Changing a minibinder against a Halobacillus DUF1878 family protein

The binder covers a largely hydrophobic stretch of one helix in the target, a DUF1878 family protein from Halobacillus, along with the following loop and part of the next helix. All structures here are predicted, and every outcome is computed from their interfaces, not measured.

The target sequence is: MEREDSYKDLHFQVHLLLNVKEMKHYPFTQMVIKHGLTEAEYLETIRLFEELEHTYEQDQEDGLIDHSPLLIHFAGMLCYKMPVEATIMAMYEENIHPSLTDRLLKLIRI

The starting binder, with 74 residues, is: SEDLIEELAEEVAEKVVERYYELAKEYDDEPIAEKGEERAKKVVEKFEEDPEAGLEEILEVLEDLDEIIEKNSQ

Here is the predicted structure of the unmutated complex.
């Protein structure tokens, strides 16, 4: 059972890398491998960003100007293996949810 | 389980050869394709040693491909 779980995560990590065309353009993918995220942890991270993007879009439609709760939510829910600021920067550089990640980066720099 | 790792290693080896061949063709540089064949053999050997060694070899391959692209993009 442990060996099959290890194979599943190895298979995930290998196939994630096989989709990379140039390493310098995939800093978030590099972090996933470097920090040893399982497929479940990776998918939870992707879902977190998707949920926060939907919240951000709704907040903008509602006229909210204070977006600091998005950063608090992200930091509280992000996989423990992933540093918060570095992860946001890597996702921004890899063009993952660029509107949201740009907002989150501005919140950090305040 | 060994059969699965062997199948994975062969799949990686095929992709490695393909990636180097594409660059060799794009840059008209047959030595790049020869390097790809050597890298693919090493990937398989590393997976046979242990899966983590195989993963590290893929990282080395991707770094080498980046270097080839940068060298030929100037």

The binder's three helices all reach this surface. Each trial changes the binder and compares the result with the best design so far, which is initially the starting design. Residues belong to the binder unless identified as the target's.

Trial 1. Tyr20Phe removes the hydroxyl from a first-helix residue that has no steady contact with the target. Predicted affinity is much lower, and the variant cannot be placed on the target with confidence. Interface contacts do not explain this, though the hydroxyl may support the binder's own fold.

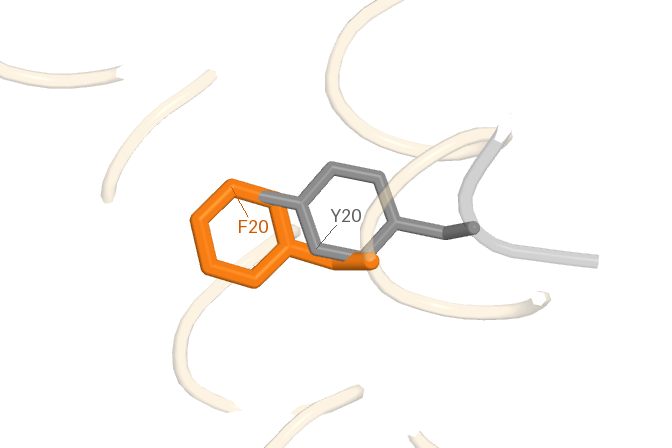
Tyr20Phe, with no target residue near enough to draw; close-ups show the old side chain in gray, the new one in orange and target residues in blue. These views use one predicted model apiece and draw its polar contacts as dashes; a bond that most other predictions lack is treated as absent in the text.

Trial 2. Leu4Val and Glu11Ile come together in the first helix, where Leu4 rests on target Tyr7 and Glu11 hydrogen-bonds to target His15. The pair gives a much lower predicted affinity and no reliable binding arrangement. Isoleucine cannot make that hydrogen bond, and both new side chains branch at the beta carbon, which helices tend to disfavor. Either change could be responsible.

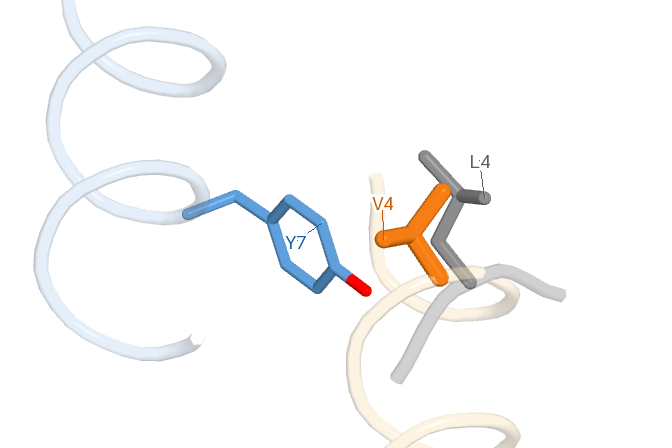
Leu4Val beside target Tyr7, with the variant laid onto the earlier design's pose.

Trial 3. Leu8Ile alters a first-helix side chain that lies against target Leu10, His11 and Val14. Predicted affinity is lower, and the binder's position becomes uncertain. The two residues are equal in size and similarly hydrophobic, so leucine's shape probably matters here.

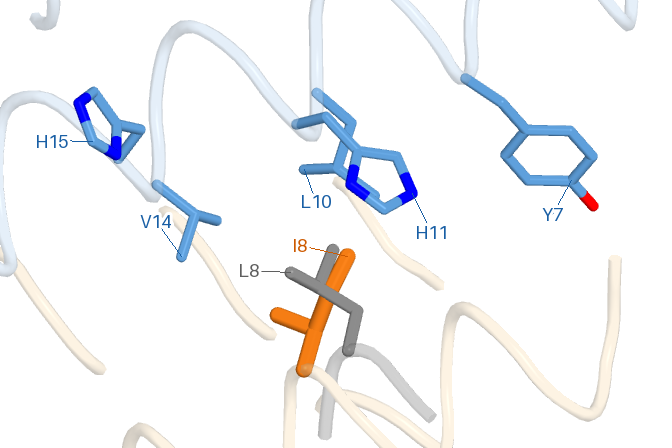
Leu8Ile among target Tyr7, Leu10, His11, Val14 and His15.

Trial 4. In the third helix, Leu62Ser replaces a residue that touches target Leu17 and Met23. The result is a lower predicted affinity, with no dependable model of the complex. A small, polar serine would likely leave these two greasy side chains poorly covered.

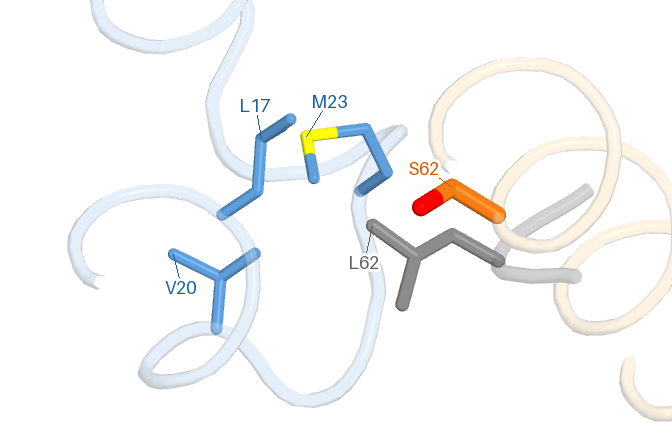
Leu62Ser near target Leu17, Val20 and Met23.

Trial 5. Glu7Ala removes a charge from the first helix, at a position with no lasting target contact. Predicted affinity is much higher, and this becomes the best design so far. Ala7 makes no steady contact either, but Leu8 now also reaches target Tyr7, and Phe47 reaches target Leu10. The benefit seems indirect: alanine favors helices and may help the binder settle against the target.

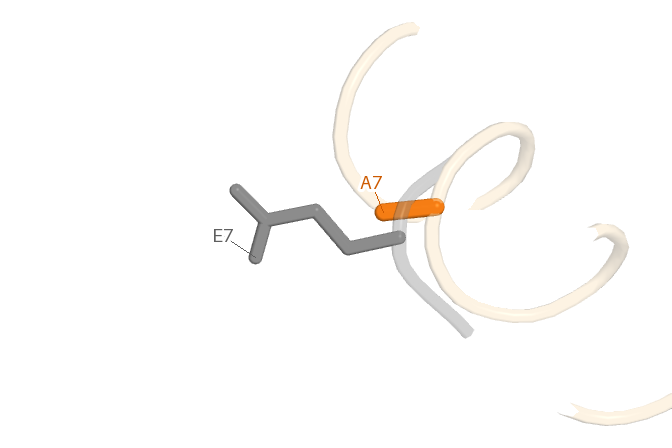
Glu7Ala, with no target residue close enough to be shown.

Trial 6. Asp66Trp changes a third-helix residue that lies against target Glu22 and Met23 and hydrogen-bonds to the backbone of target Met23 and Lys24. Predicted affinity is far lower, and no trustworthy pose emerges. A carboxylate is well suited to accepting hydrogen bonds from backbone NH groups. Tryptophan cannot take over that role and may also be too bulky.

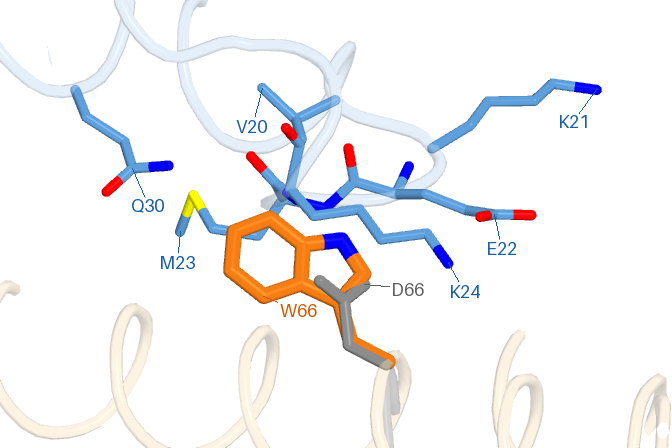
Asp66Trp near target residues Val20 through Lys24 and Gln30, with the variant overlaid on the earlier pose.

Trial 7. At the binder's N-terminus, Ser1Asn replaces a residue that only grazes target Arg3. The variant has a much lower predicted affinity. Asn1 has no steady target contact, and Leu8 loses touch with target Tyr7. The start of the helix may shift, but these small differences hardly explain so large an effect.

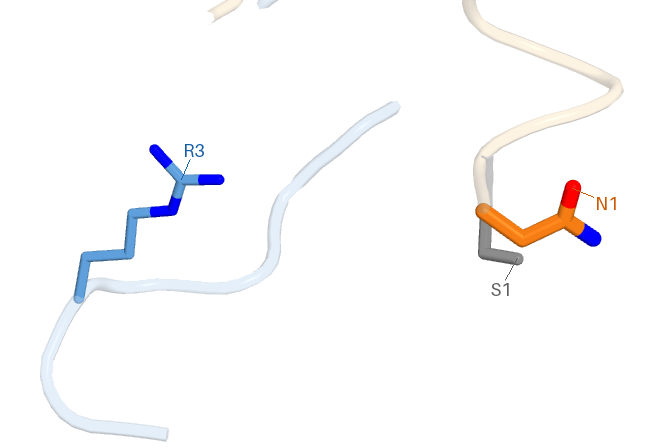
Ser1Asn next to target Arg3.

Trial 8. Leu4Ile swaps the leucine resting on target Tyr7 for its isomer. Predicted affinity comes out much lower, and the binder has no well-defined placement. Like the valine in trial 2, isoleucine is beta-branched, which suggests that bulk close to the backbone suits this helical position poorly.

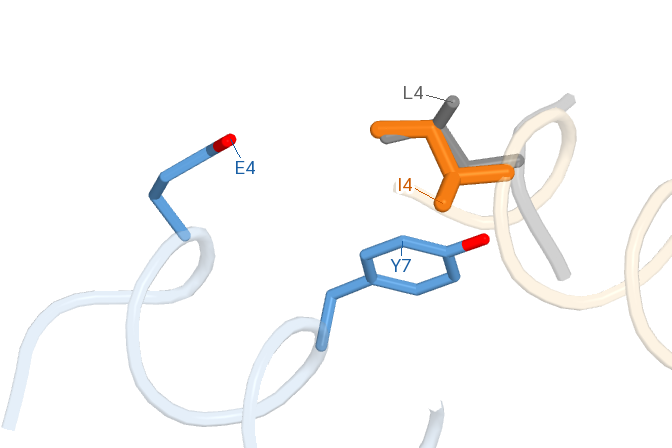
Leu4Ile near target Glu4 and Tyr7, with the variant superimposed on the earlier pose.

Trial 9. Leu8Phe is paired with Glu11Ser. Leu8 contacts target Tyr7, Leu10, His11 and Val14, while Glu11 hydrogen-bonds to target His15. Together they leave predicted affinity far lower and the pose in doubt. The ring may crowd the leucine's site, and serine may be too short to reach the histidine, but the two effects cannot be separated.

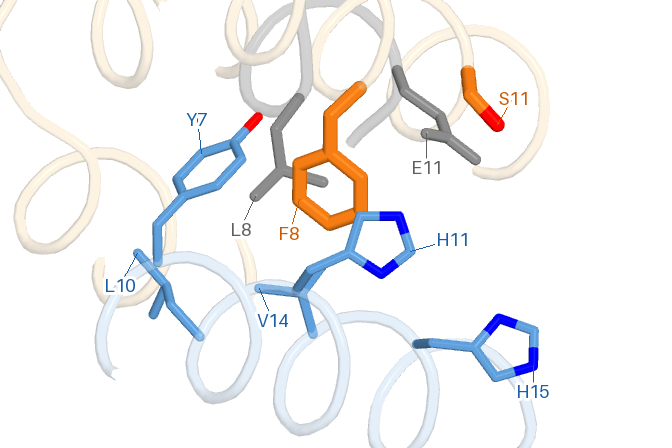
Leu8Phe and Glu11Ser facing target Tyr7, Leu10, His11, Val14 and His15.

Trial 10. Ile58Leu and Glu63Leu both fall in the third helix. Ile58 touches target Val14 and Leu17, and Glu63 has no steady partner on the target. Predicted affinity is higher, so both changes join Ala7 in the best design so far. Leu58 keeps the old contacts and adds target Leu18, while Leu63 meets target Met23. Wider hydrophobic coverage is a plausible reason, although neither change is tested alone.

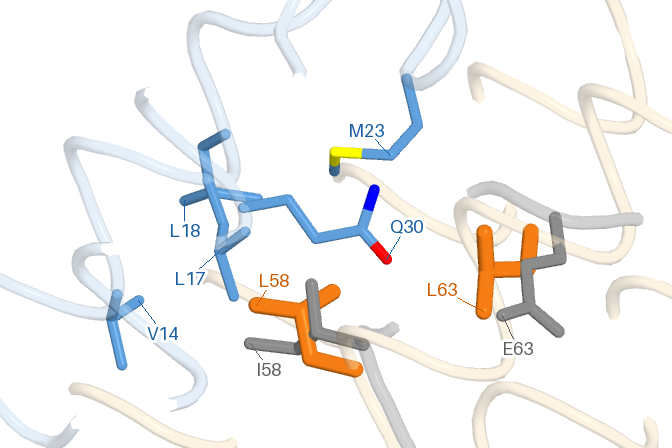
Ile58Leu and Glu63Leu with target Val14, Leu17, Leu18, Met23 and Gln30.

Trial 11. Leu55Tyr puts an aromatic ring in the third helix, where leucine touches target Gln13, Val14, Leu17 and Ile33. A much lower predicted affinity follows. Tyr55 contacts target Leu10, Gln13 and Leu17, giving up the valine and isoleucine. Phe47 and Pro51 also lose target Leu10, and Leu59 loses target Met23. The larger side chain appears to pry its neighbors away from the surface.

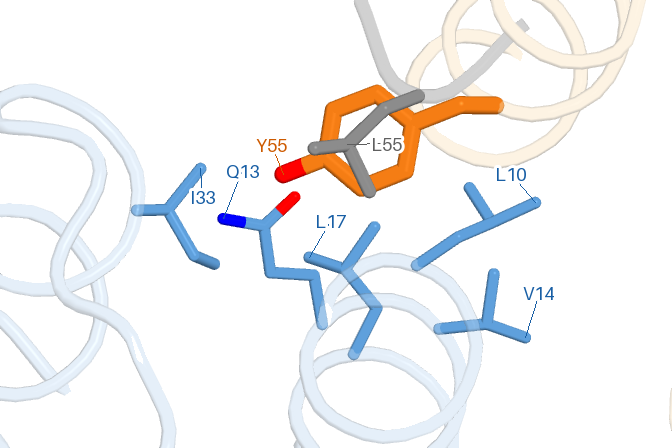
Leu55Tyr among target Leu10, Gln13, Val14, Leu17 and Ile33.

Trial 12. Phe47Ala trims away a second-helix ring that covers target Leu10 and Val14. Predicted affinity is much lower, and the modelled complex is unreliable. A methyl group probably leaves a gap over these hydrophobic residues, and it may weaken the binder's own core too.

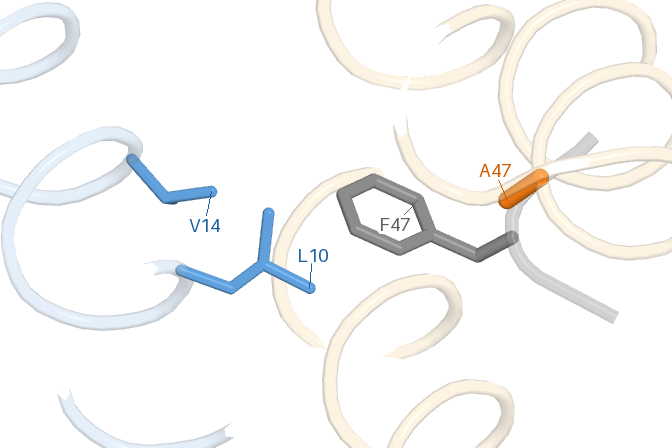
Phe47Ala opposite target Leu10 and Val14.

Trial 13. Leu58Lys brings a positive charge to the position contacting target Val14, Leu17 and Leu18. The variant's predicted affinity is far lower, with no convincing placement. None of those three residues can pair with a charge, so burying lysine among them is likely costly.

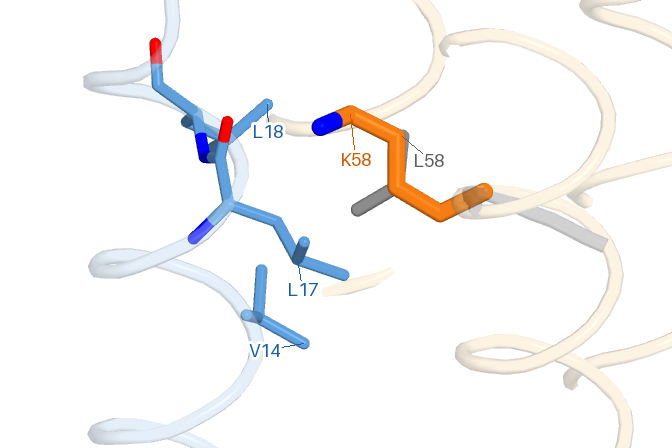
Leu58Lys near target Val14, Leu17 and Leu18, with the variant laid over the earlier pose.

Trial 14. Leu4Ala shortens the side chain lying on target Tyr7. Predicted affinity is about the same, and the best design so far keeps its leucine. Ala4 still touches the tyrosine. Leucine's bulk thus seems dispensable, which supports the idea that isoleucine's trouble here is its branching.

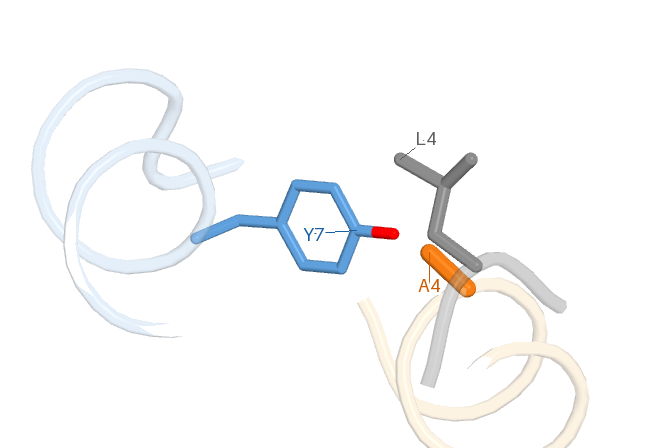
Leu4Ala beside target Tyr7.

Trial 15. Arg19Met in the first helix accompanies Ile69Tyr in the third. Arg19 hydrogen-bonds to the backbone of target Val20 and Lys21, and Ile69 leans on target Glu22. With both changes, predicted affinity is much lower. Met19 merely brushes target Leu18, Tyr69 keeps the contact with target Glu22, and Glu70 gains a salt bridge to target Lys24. The lost backbone hydrogen bonds are a likely cause, though the tyrosine may contribute.

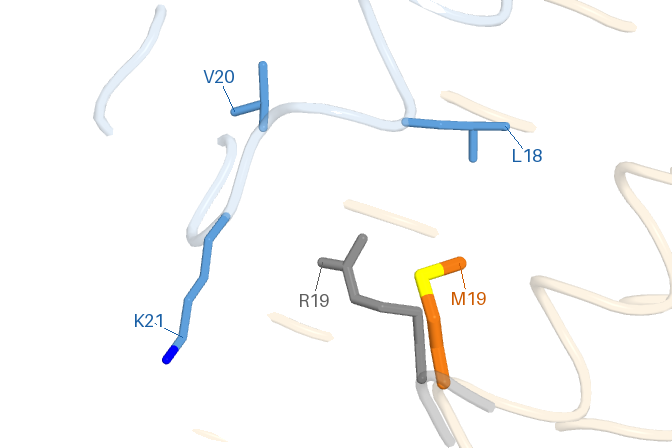
Arg19Met near target Leu18, Val20 and Lys21.

Trial 16. Ile5Thr and Leu8Tyr alter neighboring turns of the first helix. Ile5 sits on target Tyr7, and Leu8 touches target Tyr7, Leu10, His11 and Val14. Predicted affinity ends up far lower. Thr5 hardly reaches the tyrosine. Tyr8 hydrogen-bonds to target His11 and still touches it and target Val14, but loses its other two partners, while Arg19 loses its bond to the backbone of target Lys21. One new hydrogen bond apparently cannot offset the losses, to which either change may contribute.

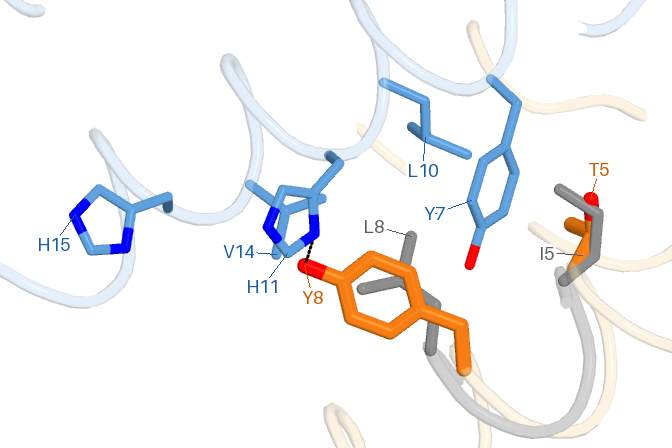
Leu8Tyr and Ile5Thr with target Tyr7, Leu10, His11, Val14 and His15.

Trial 17. Glu22Asn neutralizes a residue in the binder's first helix that has no steady target contact. The change gives a lower predicted affinity. Asn22 likewise lacks a partner, but nearby Arg19 trades its hydrogen bond to the backbone of target Lys21 for one to that of target Leu18. The glutamate may help orient the arginine, or simply stabilize the helix better than asparagine.

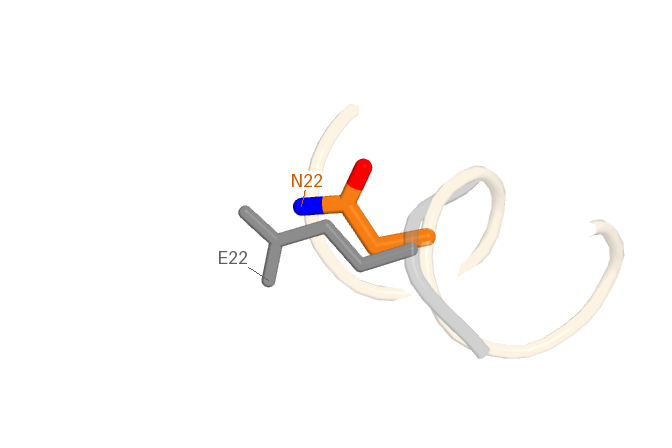
Glu22Asn in the binder, with no target residue within drawing range.

Trial 18. Glu56Met replaces a third-helix glutamate that makes no consistent contact with the target. Predicted affinity is higher, and the change is carried into the best design so far. Met56 lies against target Ile33, which Leu55 also touches. Its flexible, nonpolar side chain probably extends the hydrophobic contact where a charged one could not.

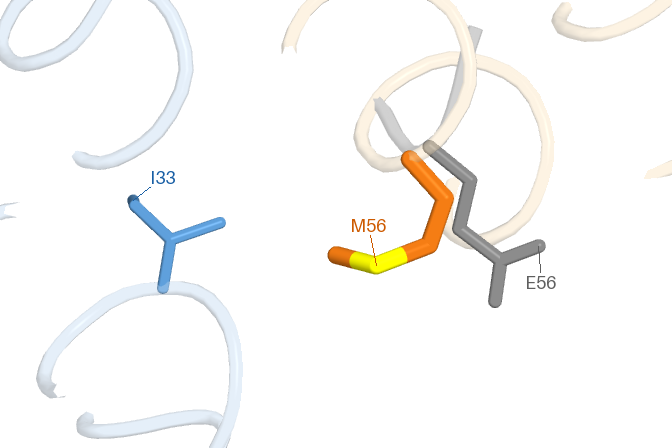
Glu56Met next to target Ile33.

Trial 19. Leu4Lys places a long, charged side chain where leucine meets target Tyr7. There is no appreciable difference in predicted affinity, and leucine is retained. Lys4 still lies on the tyrosine and forms a salt bridge with target Glu4. Such a pair at the edge of an interface may gain little, since water competes for both charges.

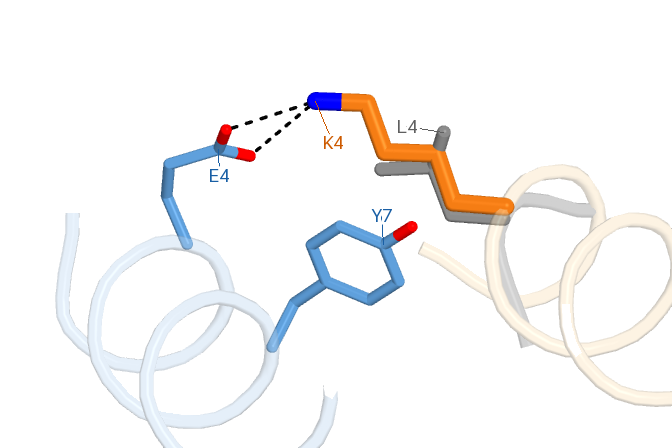
Leu4Lys with target Glu4 and Tyr7.

The best design overall is the one from trial 18, carrying Glu7Ala, Glu56Met, Ile58Leu and Glu63Leu. Its interface is modelled with confidence, and its predicted affinity is much higher than that of the starting design.

Its sequence is: SEDLIEALAEEVAEKVVERYYELAKEYDDEPIAEKGEERAKKVVEKFEEDPEAGLMELLEVLLDLDEIIEKNSQ

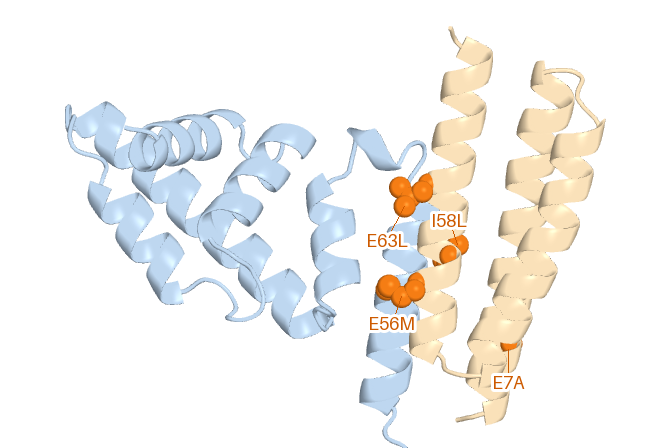
The final complex, with the target in pale blue, the binder in pale orange and the side chains that differ from the start as orange spheres.

The predictions favor a binder that covers target Leu10, Val14, Leu17, Leu18 and Met23 with closely fitting hydrophobic side chains. Leucines at positions 8, 55, 58 and 62 and phenylalanine at 47 carry this center, supported by Pro51 and Leu59. Nonpolar residues also suit the rim, with Met56 on target Ile33 and Leu63, tested only alongside Leu58, on target Met23. At the target's loop, the models favor side chains that hydrogen-bond to the backbone, namely Asp66 and probably Arg19. Away from direct contact, they prefer alanine to glutamate at position 7.

The predictions argue against charged or small residues in the hydrophobic center, a tyrosine at 55, and isoleucine at 4 or 8. Aromatic rings at 8 also fare poorly, though they appear only in paired changes. Position 4 otherwise accepts leucine, alanine or lysine. Ser1, Tyr20 and Glu22 of the binder are best kept despite making little or no contact, since even modest changes there lower predicted affinity.